# Reading the edits to a minibinder against a response regulatory domain

The target is a response regulatory domain-containing protein, or possibly one domain of it, and the binder is a 78-residue minibinder.

Target sequence: MPDKSLRILIADAQHFNRLRIERLFNQLGYFRVAPVHSLDELLPLVEYAGEPLDLVLVNGAMASEGLDLFSFLADNRQVHHGFIFNEQQAPLPPVAGKVQVSQAALPDLACIMQLMSTVDRRLPLVGTVISVR

Starting design: MKIKLLEKERGYRRLLVTENGKGYSVSVYKEDDGIEVDVYNLKTFLYYRTSDVDKIKDKKLREVAYELVDEIEEEILQ

Co-folded model of the target and the binder:
């Protein structure tokens, strides 16, 4: 069962992208999903949040001079998990730590399902770890 | 009540509304079948979505939404 208390932030300059992604989360039972349109809006929301954000999704196109989005998310104590989509940059450490990266222009439902399987600790993974051993 | 414009483009508006230590994001946007209004609580990230502004319970947020809907309706007629 989804942890409905998770707070998810979607950063993308285009509001219809944010709505499409929000609706995917809603289909999976996550409703605490808020949009931001720019790094100027994102940074204070992340840094001065009273509680850490559970997941921050960022359009890679929002990368700006002087800010490495991957390092910002990976090193930030106010972010439990990060996801960068539409990332067209050169090879990255793809799945080290709490930040995942995708070159897809927008995440689809399958992408969000896979992402939440790593983010939401309330999802049962019965038999997976033990059967591998 | 304090109001700040966050985004403006054809068929879309988003405002920050703060009052008494409470923060909301109000979005109004054109859909194929009409105009939608979203009110986000910035503490909880919960939202309320409606195509009928009268269903917004908070009077001040409802008045803000009315003004945004009027602006977008004017744009559509142009």
């Amino acid at each position: 069962m989804p942890d409905k208390s998770l707070r998810i932030l979607i950063a993308d300059a285009q509001h219809f992208n944010r709505l499409r992604i929000e609706r995917l989360f809603n289909q999976l039972g996550y409703f605490r999903v808020a949009p931001v349109h720019s790094l100027d809006e994102l940074l204070p929301l992340v840094e001065y949040a009273g509680e850490p954000l559970d997941l921050v999704l960022v359009n890679g196109a929002m990368a700006s001079e002087g800010l490495d989005l991957f390092s910002f998310l990976a090193d930030n104590r106010q972010v439990h998990h990060g996801f960068i989509f539409n990332e067209q940059q050169a090879p990255l450490p793809p799945v080290a730590g709490k930040v995942q990266v995708s070159q897809a222009a927008l995440p689809d439902l399958a992408c969000i399902m896979q992402l939440m399987s790593t983010v939401d600790r309330r999802l049962p993974l019965v038999g997976t770890v033990i059967s591998v051993r | 009540m304090k109001i700040k414009l966050l985004e403006k483009e054809r068929g879309y508006r988003r405002l920050l509304v703060t009052e008494n230590g409470k923060g909301y994001s109000v979005s109004v946007y054109k859909e194929d079948d009409g105009i939608e209004v979203d009110v986000y609580n910035l503490k909880t990230f919960l939202y309320y979505r409606t195509s009928d502004v009268d269903k917004i319970k908070d009077k001040k947020l409802r008045e803000v939404a009315y003004e945004l809907v009027d602006e977008i309706e004017e744009e559509i007629l142009q």

All structures and binding outcomes described here are computed, and however reasonable they look, none has been measured.

The starting design lays its strands against the target. On the first two strands, binder Glu7 and Arg14 form salt bridges with target Arg18 and Glu41 respectively, while binder Tyr12 rests against target His15. On the third, binder Tyr29 meets target Leu19, and binder Glu31 pairs with target Arg23. Binder Tyr40, on the fourth, spans target Glu22, Val33, Ala34 and Pro35. On the fifth, binder Phe45 lies against the target's strands and loops, while binder Tyr47 and Arg49 reach target Asn26 and Glu22.

Each design below is made from, and compared with, the working design, meaning the best one so far.

1. Y12F, on the binder's second strand, makes predicted binding stronger. Tyrosine lies against target His15 and hydrogen-bonds to target Arg18; phenylalanine keeps the histidine contact and gives up the bond. The ring therefore seems to be the useful part, and the hydroxyl may not repay the cost of shedding its water. Y12F enters the working design.

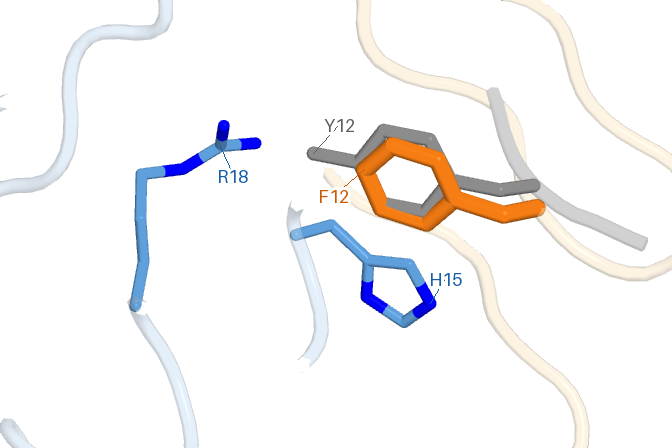
Y12F beside target His15 and Arg18, with the old side chain in gray, the new one in orange and target residues in blue. The close-ups each come from a single predicted structure, whose polar contacts are dashed; the text goes by what most predictions agree on, which may be fewer bonds.

2. F45Q, on the fifth strand, ranks far lower. Binder Phe45 nestles among target Arg7, Ile8, Leu9, Arg32, Ala34 and Leu53, whereas the glutamine design cannot be placed reliably on the target. A polar amide is probably a poor match for this patch of aliphatic side chains and arginine stems.

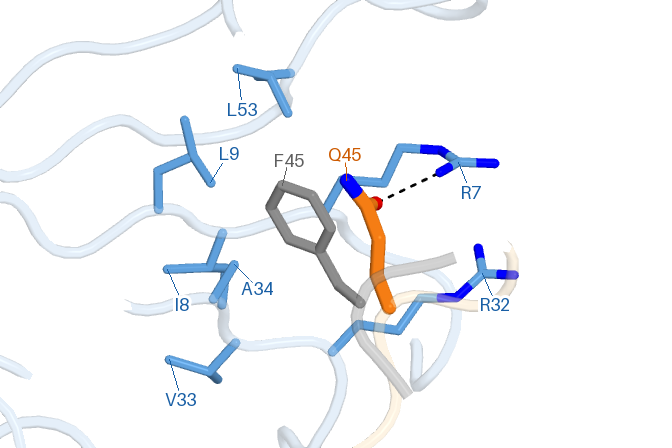
F45Q with target Arg7, Ile8, Leu9, Arg32, Val33, Ala34 and Leu53.

3. E7Q, on the first strand, is predicted to be very harmful. Binder Glu7 forms a salt bridge with target Arg18 and leans on target His37; with glutamine, the binder's position becomes uncertain. Since the edit keeps the length but removes the charge, the salt bridge likely outweighs any repulsion from nearby target Glu41.

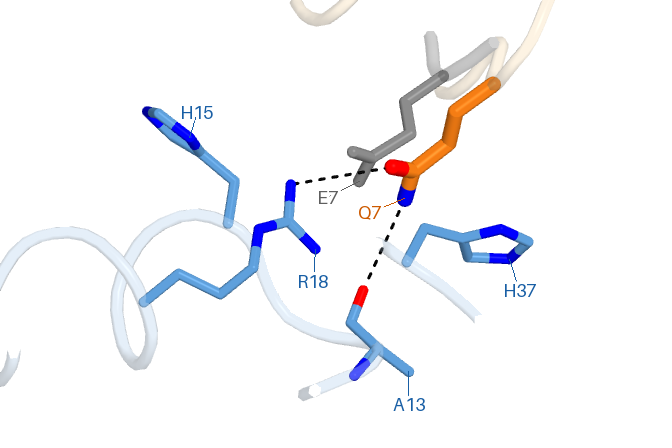
E7Q with target Ala13, His15, Arg18 and His37.

4. With F45M, predicted binding is much weaker. Methionine touches the same patch as phenylalanine, and its backbone hydrogen-bonds to that of target Val33. Elsewhere, binder Tyr40 stops pressing against target Glu22 and Val33, while binder Tyr47 engages that glutamate. Being hydrophobic is apparently not enough: a flexible chain may fill the site less well than a flat ring.

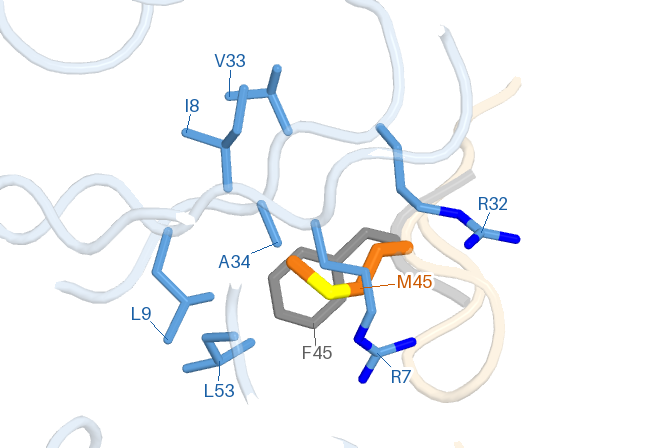
F45M among target residues including Ile8, Leu9, Val33 and Leu53.

5. R49P, on the fifth strand, ranks lower. Binder Arg49 pairs with target Glu22, despite sitting near the positive target Arg23, and proline makes no lasting contact. Leaving the glutamate without its charged partner is a plausible cause.

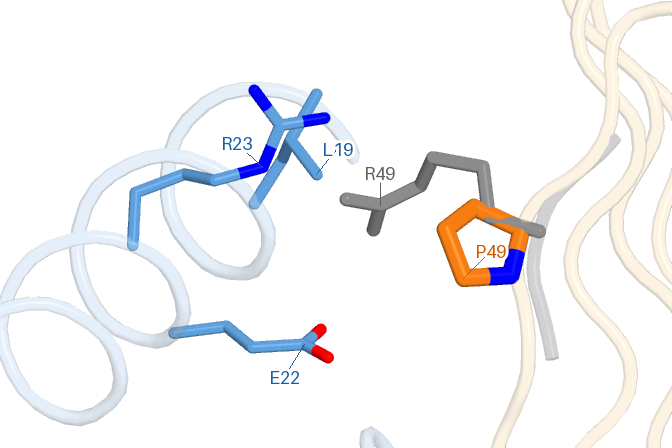
R49P with target Leu19, Glu22 and Arg23.

6. F45W is predicted to be harmful. Tryptophan reaches the same target residues as phenylalanine, but binder Tyr40 loses its packing against target Glu22, and the negative binder Asp38 now lies near that acid. The penalty is smaller than for methionine, suggesting that an aromatic ring suits the site but extra bulk disturbs the fit.

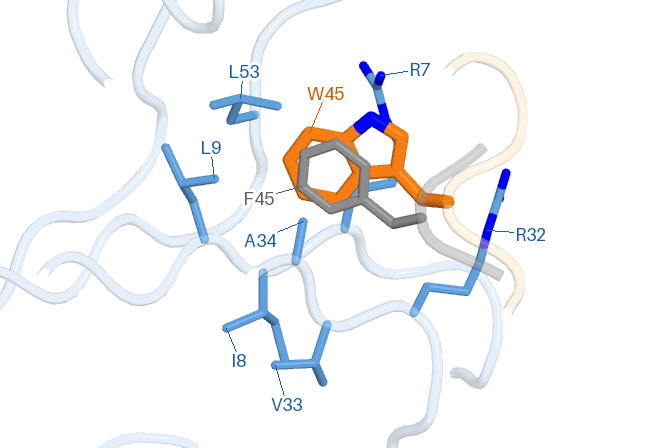
F45W among target residues including Arg7, Leu9, Arg32 and Ala34.

7. R49Y makes predicted binding much weaker. The salt bridge to target Glu22 disappears, tyrosine finds no stable partner, and binder Tyr47 loses its hydrogen bond to target Asn26. The missing charge probably contributes, though it cannot alone explain why tyrosine fares worse than proline.

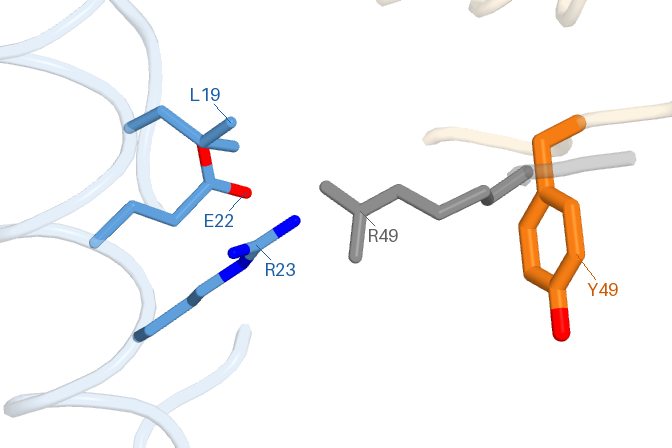
R49Y with target Leu19, Glu22 and Arg23.

8. L42P, in the loop after the fourth strand, ranks lower. Binder Leu42 only grazes target Leu45, and proline holds no contact. Binder Tyr47 gains a hydrogen bond to target Glu22 as binder Tyr40 loses its packing there. With so little direct contact at stake, proline's restricted backbone may be altering how the loop positions its neighbours.

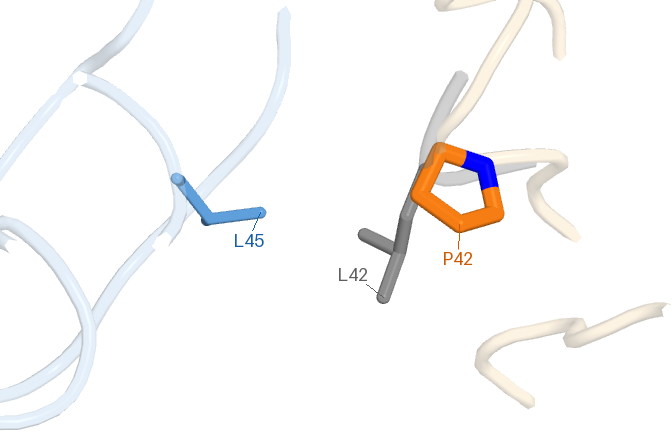
L42P with target Leu45.

9. For F45G, predicted binding is far weaker. Glycine removes the whole side chain that covers the patch around target Ile8, Leu9 and Ala34, and no dependable bound arrangement emerges. Lost nonpolar burial is the likely reason, perhaps compounded by a more flexible strand.

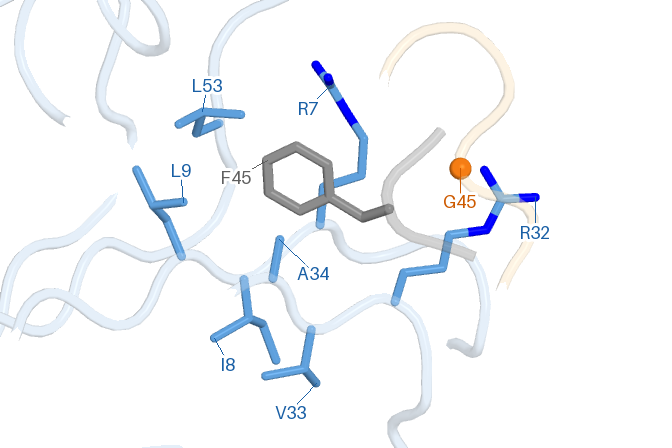
F45G laid onto the working design's pose, with target residues including Ile8, Leu9, Ala34 and Leu53.

10. R49F ranks far lower. Phenylalanine gives up arginine's salt bridge to target Glu22 and makes no persistent contact of its own. A new contact between binder Phe45 and target Leu45 does not compensate. Tyrosine fares similarly, so its hydroxyl is unlikely to be the trouble at this position.

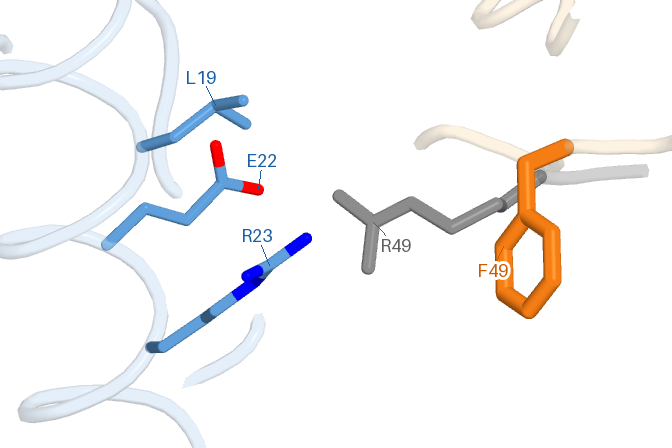
R49F with target Leu19, Glu22 and Arg23.

11. T44N, in the loop before the fifth strand, is predicted to be harmful. In the working design, threonine only brushes target Arg7 and Arg32. The asparagine design has a backbone hydrogen bond to target Arg32, and binder Arg14 bonds to the backbone of target Pro35. These added contacts do not explain the decline.

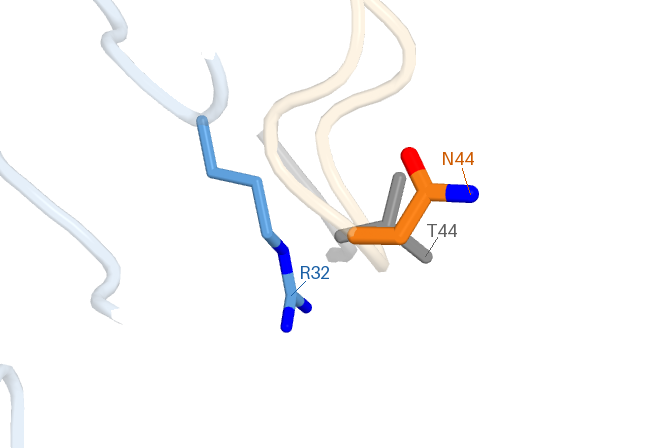
T44N with target Arg32.

12. With F12Q, predicted binding is weaker. Glutamine still lies against target His15, while binder Arg14 and Phe45 pick up contacts with target Pro35 and Leu45 respectively. An aromatic face probably offers the histidine a better surface than a flexible amide does, so binder Phe12 stays.

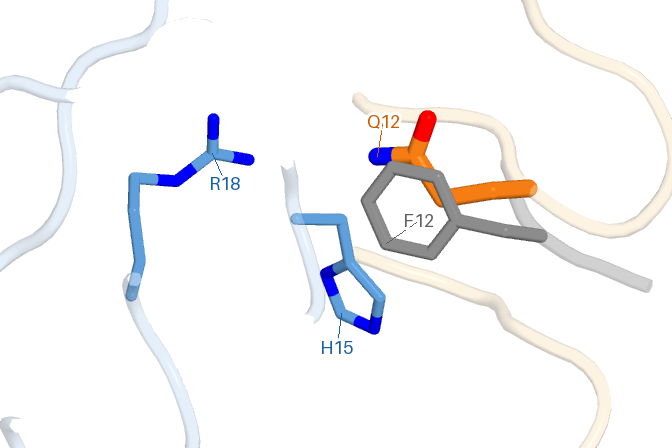
F12Q with target His15 and Arg18.

13. E7D, Y47N and R49Y together rank far lower. The original binder residues engage target Arg18, Asn26 and Glu22 respectively, and the edited design has no trustworthy placement. R49Y alone is already predicted to be very harmful, so the effects of shortening the acid or replacing binder Tyr47 cannot be read from this design.

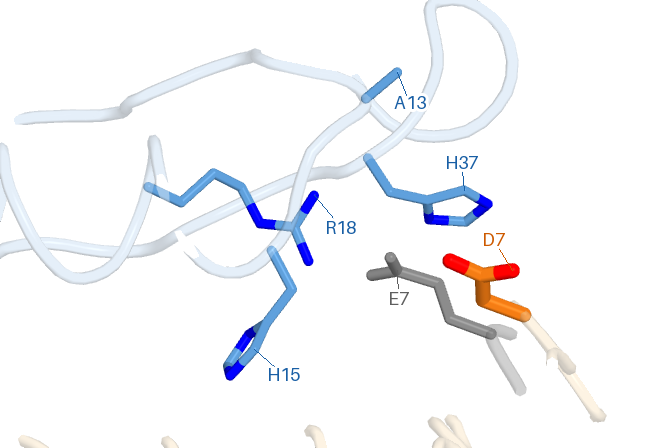
E7D with target Ala13, His15, Arg18 and His37.

14. The combination of F12N, Y29I and Y47I makes predicted binding much weaker. Binder Asn12 scarcely reaches target His15, where phenylalanine sits snugly. Binder Ile29 keeps tyrosine's contact with that histidine but loses target Leu19. Binder Ile47 trades the hydrogen bond to target Asn26 for a glancing contact with target Glu22, where binder Tyr40 loses its packing. Removing these rings may thin the interface, but no single edit can be blamed.

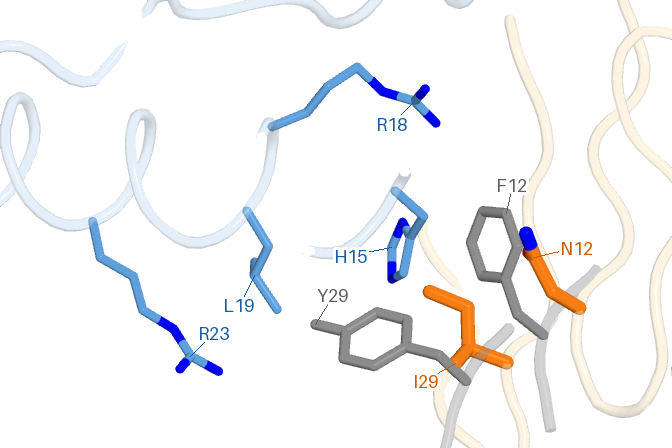
Y29I and F12N with target His15, Arg18, Leu19 and Arg23.

15. Y29N, E31Y and K43A are jointly predicted to be very harmful. Binder Asn29 retains only a trace of tyrosine's contact with target His15 and Leu19. Binder Tyr31 skims target Phe16 and Leu19 in place of the salt bridge to target Arg23, and binder Ala43, in the loop, lacks lysine's backbone hydrogen bond to target Arg7. Contacts around binder Tyr40 also shift. Any of these changes could contribute.

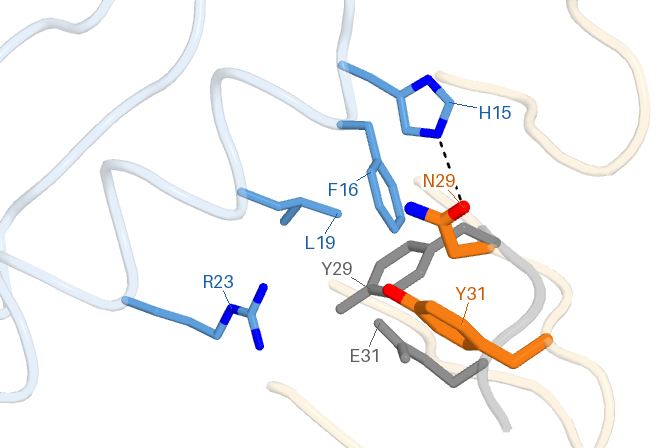
Y29N and E31Y with target His15, Phe16, Leu19 and Arg23.

16. With Y47K, on the fifth strand, predicted binding is much stronger. Tyrosine's hydrogen bond to target Asn26 gives way to a salt bridge from lysine to target Glu22, while binder Arg49 loses its own bridge to that residue. Binder position 47 may simply be the better place from which to offer the glutamate a positive charge. Y47K joins Y12F in the working design.

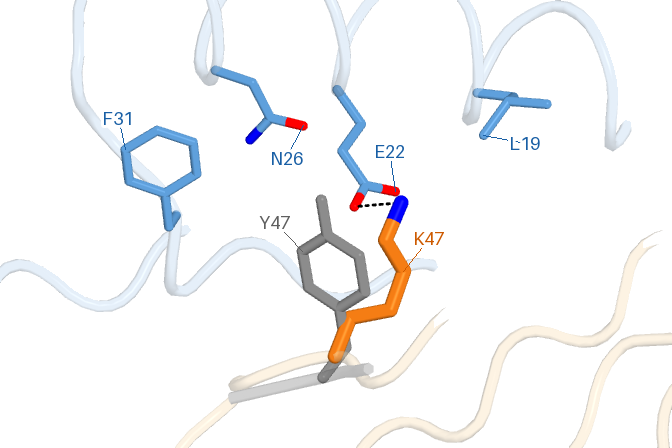
Y47K with target Leu19, Glu22, Asn26 and Phe31.

17. G23R, Y40V and L77K together rank higher. Binder positions 23, on the third strand, and 77, in the helix, make no sustained target contact before or after. Binder Val40 keeps tyrosine's contact with target Ala34 but releases target Glu22 and Pro35. Binder Arg49 regains its bridge to target Glu22 and is no longer close to target Arg23, although binder Asp38 approaches that glutamate and binder Phe45 loses a backbone bond to target Val33. The smaller valine may leave room for better charge pairing, but the credit cannot be divided. All three edits are carried forward.

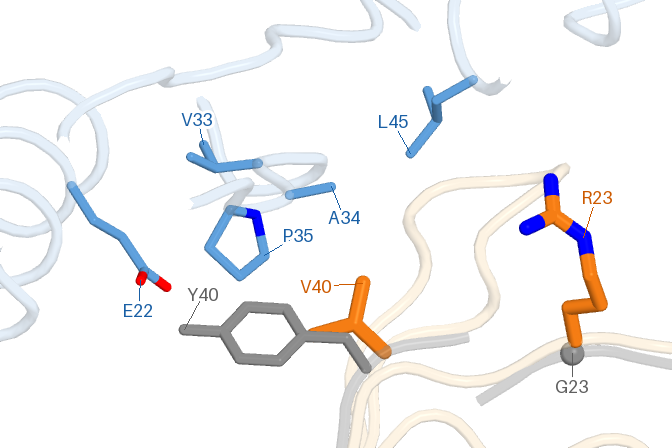
Y40V and G23R with target Glu22, Val33, Ala34, Pro35 and Leu45.

18. R49M is predicted to be harmless, ranking about level with the working design. Methionine drops the salt bridge to target Glu22 and settles on nothing else. Unlike in the earlier designs edited here, binder Lys47 is now available to partner the glutamate, which may make arginine dispensable; methionine could also just be better tolerated. The working design keeps Arg49.

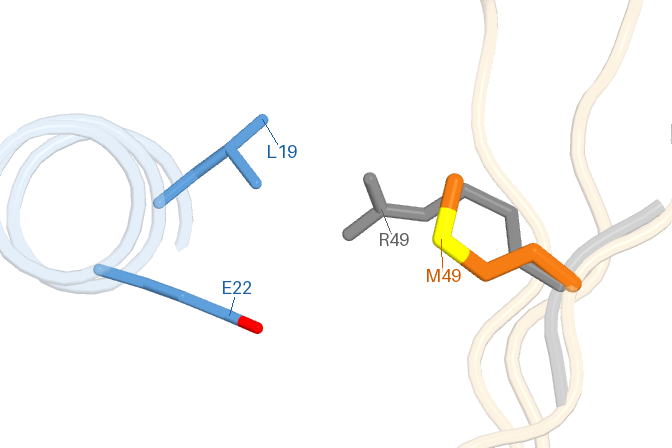
R49M with target Leu19 and Glu22.

19. V40I, on the fourth strand, leaves predicted binding about the same. Isoleucine keeps valine's contact with target Ala34 and extends to target Pro35, which binder Arg14 now touches too. Both branched side chains seem adequate here, and the added contact brings no clear gain. The working design keeps Val40.

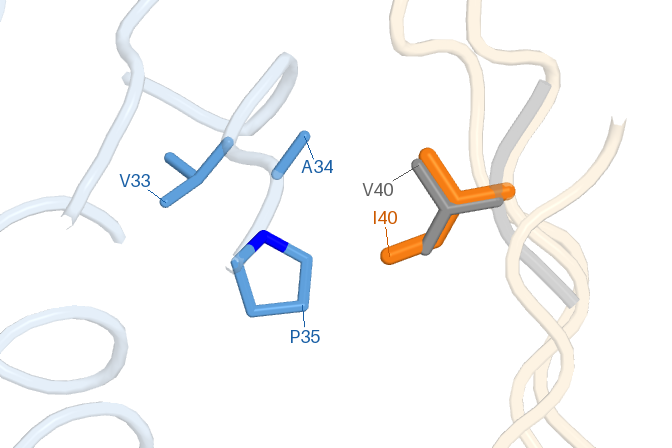
V40I with target Val33, Ala34 and Pro35.

The best overall is design 17, which carries Y12F, G23R, Y40V, Y47K and L77K. It ranks far higher than the starting design, and its interface is predicted with confidence.

Final sequence: MKIKLLEKERGFRRLLVTENGKRYSVSVYKEDDGIEVDVVNLKTFLKYRTSDVDKIKDKKLREVAYELVDEIEEEIKQ

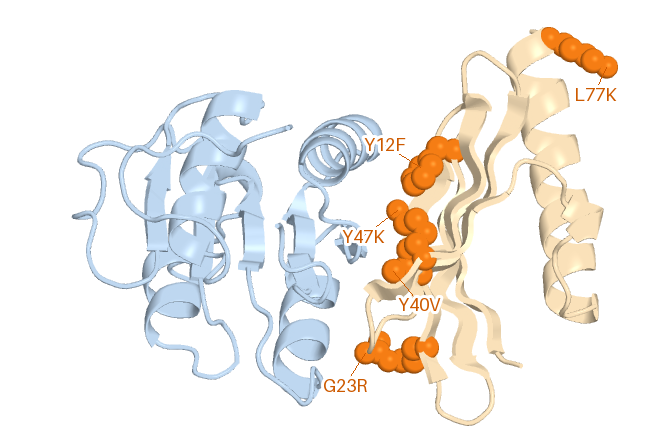
The whole final complex, with the target in pale blue, the binder in pale orange and side chains that differ from the start as orange spheres.

Against this target, the predictions favor aromatic packing combined with well-placed charges. Binder position 45 prefers phenylalanine for the patch around target Ile8, Leu9, Ala34 and Leu53, with larger, more flexible, polar or absent side chains all ranking lower. Binder position 12 also favors phenylalanine, against target His15. At binder position 40, either valine or isoleucine serves over target Ala34.

Among the charges, the predictions favor glutamate at binder position 7, facing target Arg18, and lysine at binder position 47, facing target Glu22. Binder Arg49 also pairs with that glutamate, though methionine does about as well in the final design. Binder Tyr29, Glu31 and Lys43 are sensible to keep, with the caution that they are only edited in combinations. The predictions argue against neutralizing binder Glu7, aromatic rings at binder position 49, proline at binder positions 42 or 49, and asparagine at binder position 44.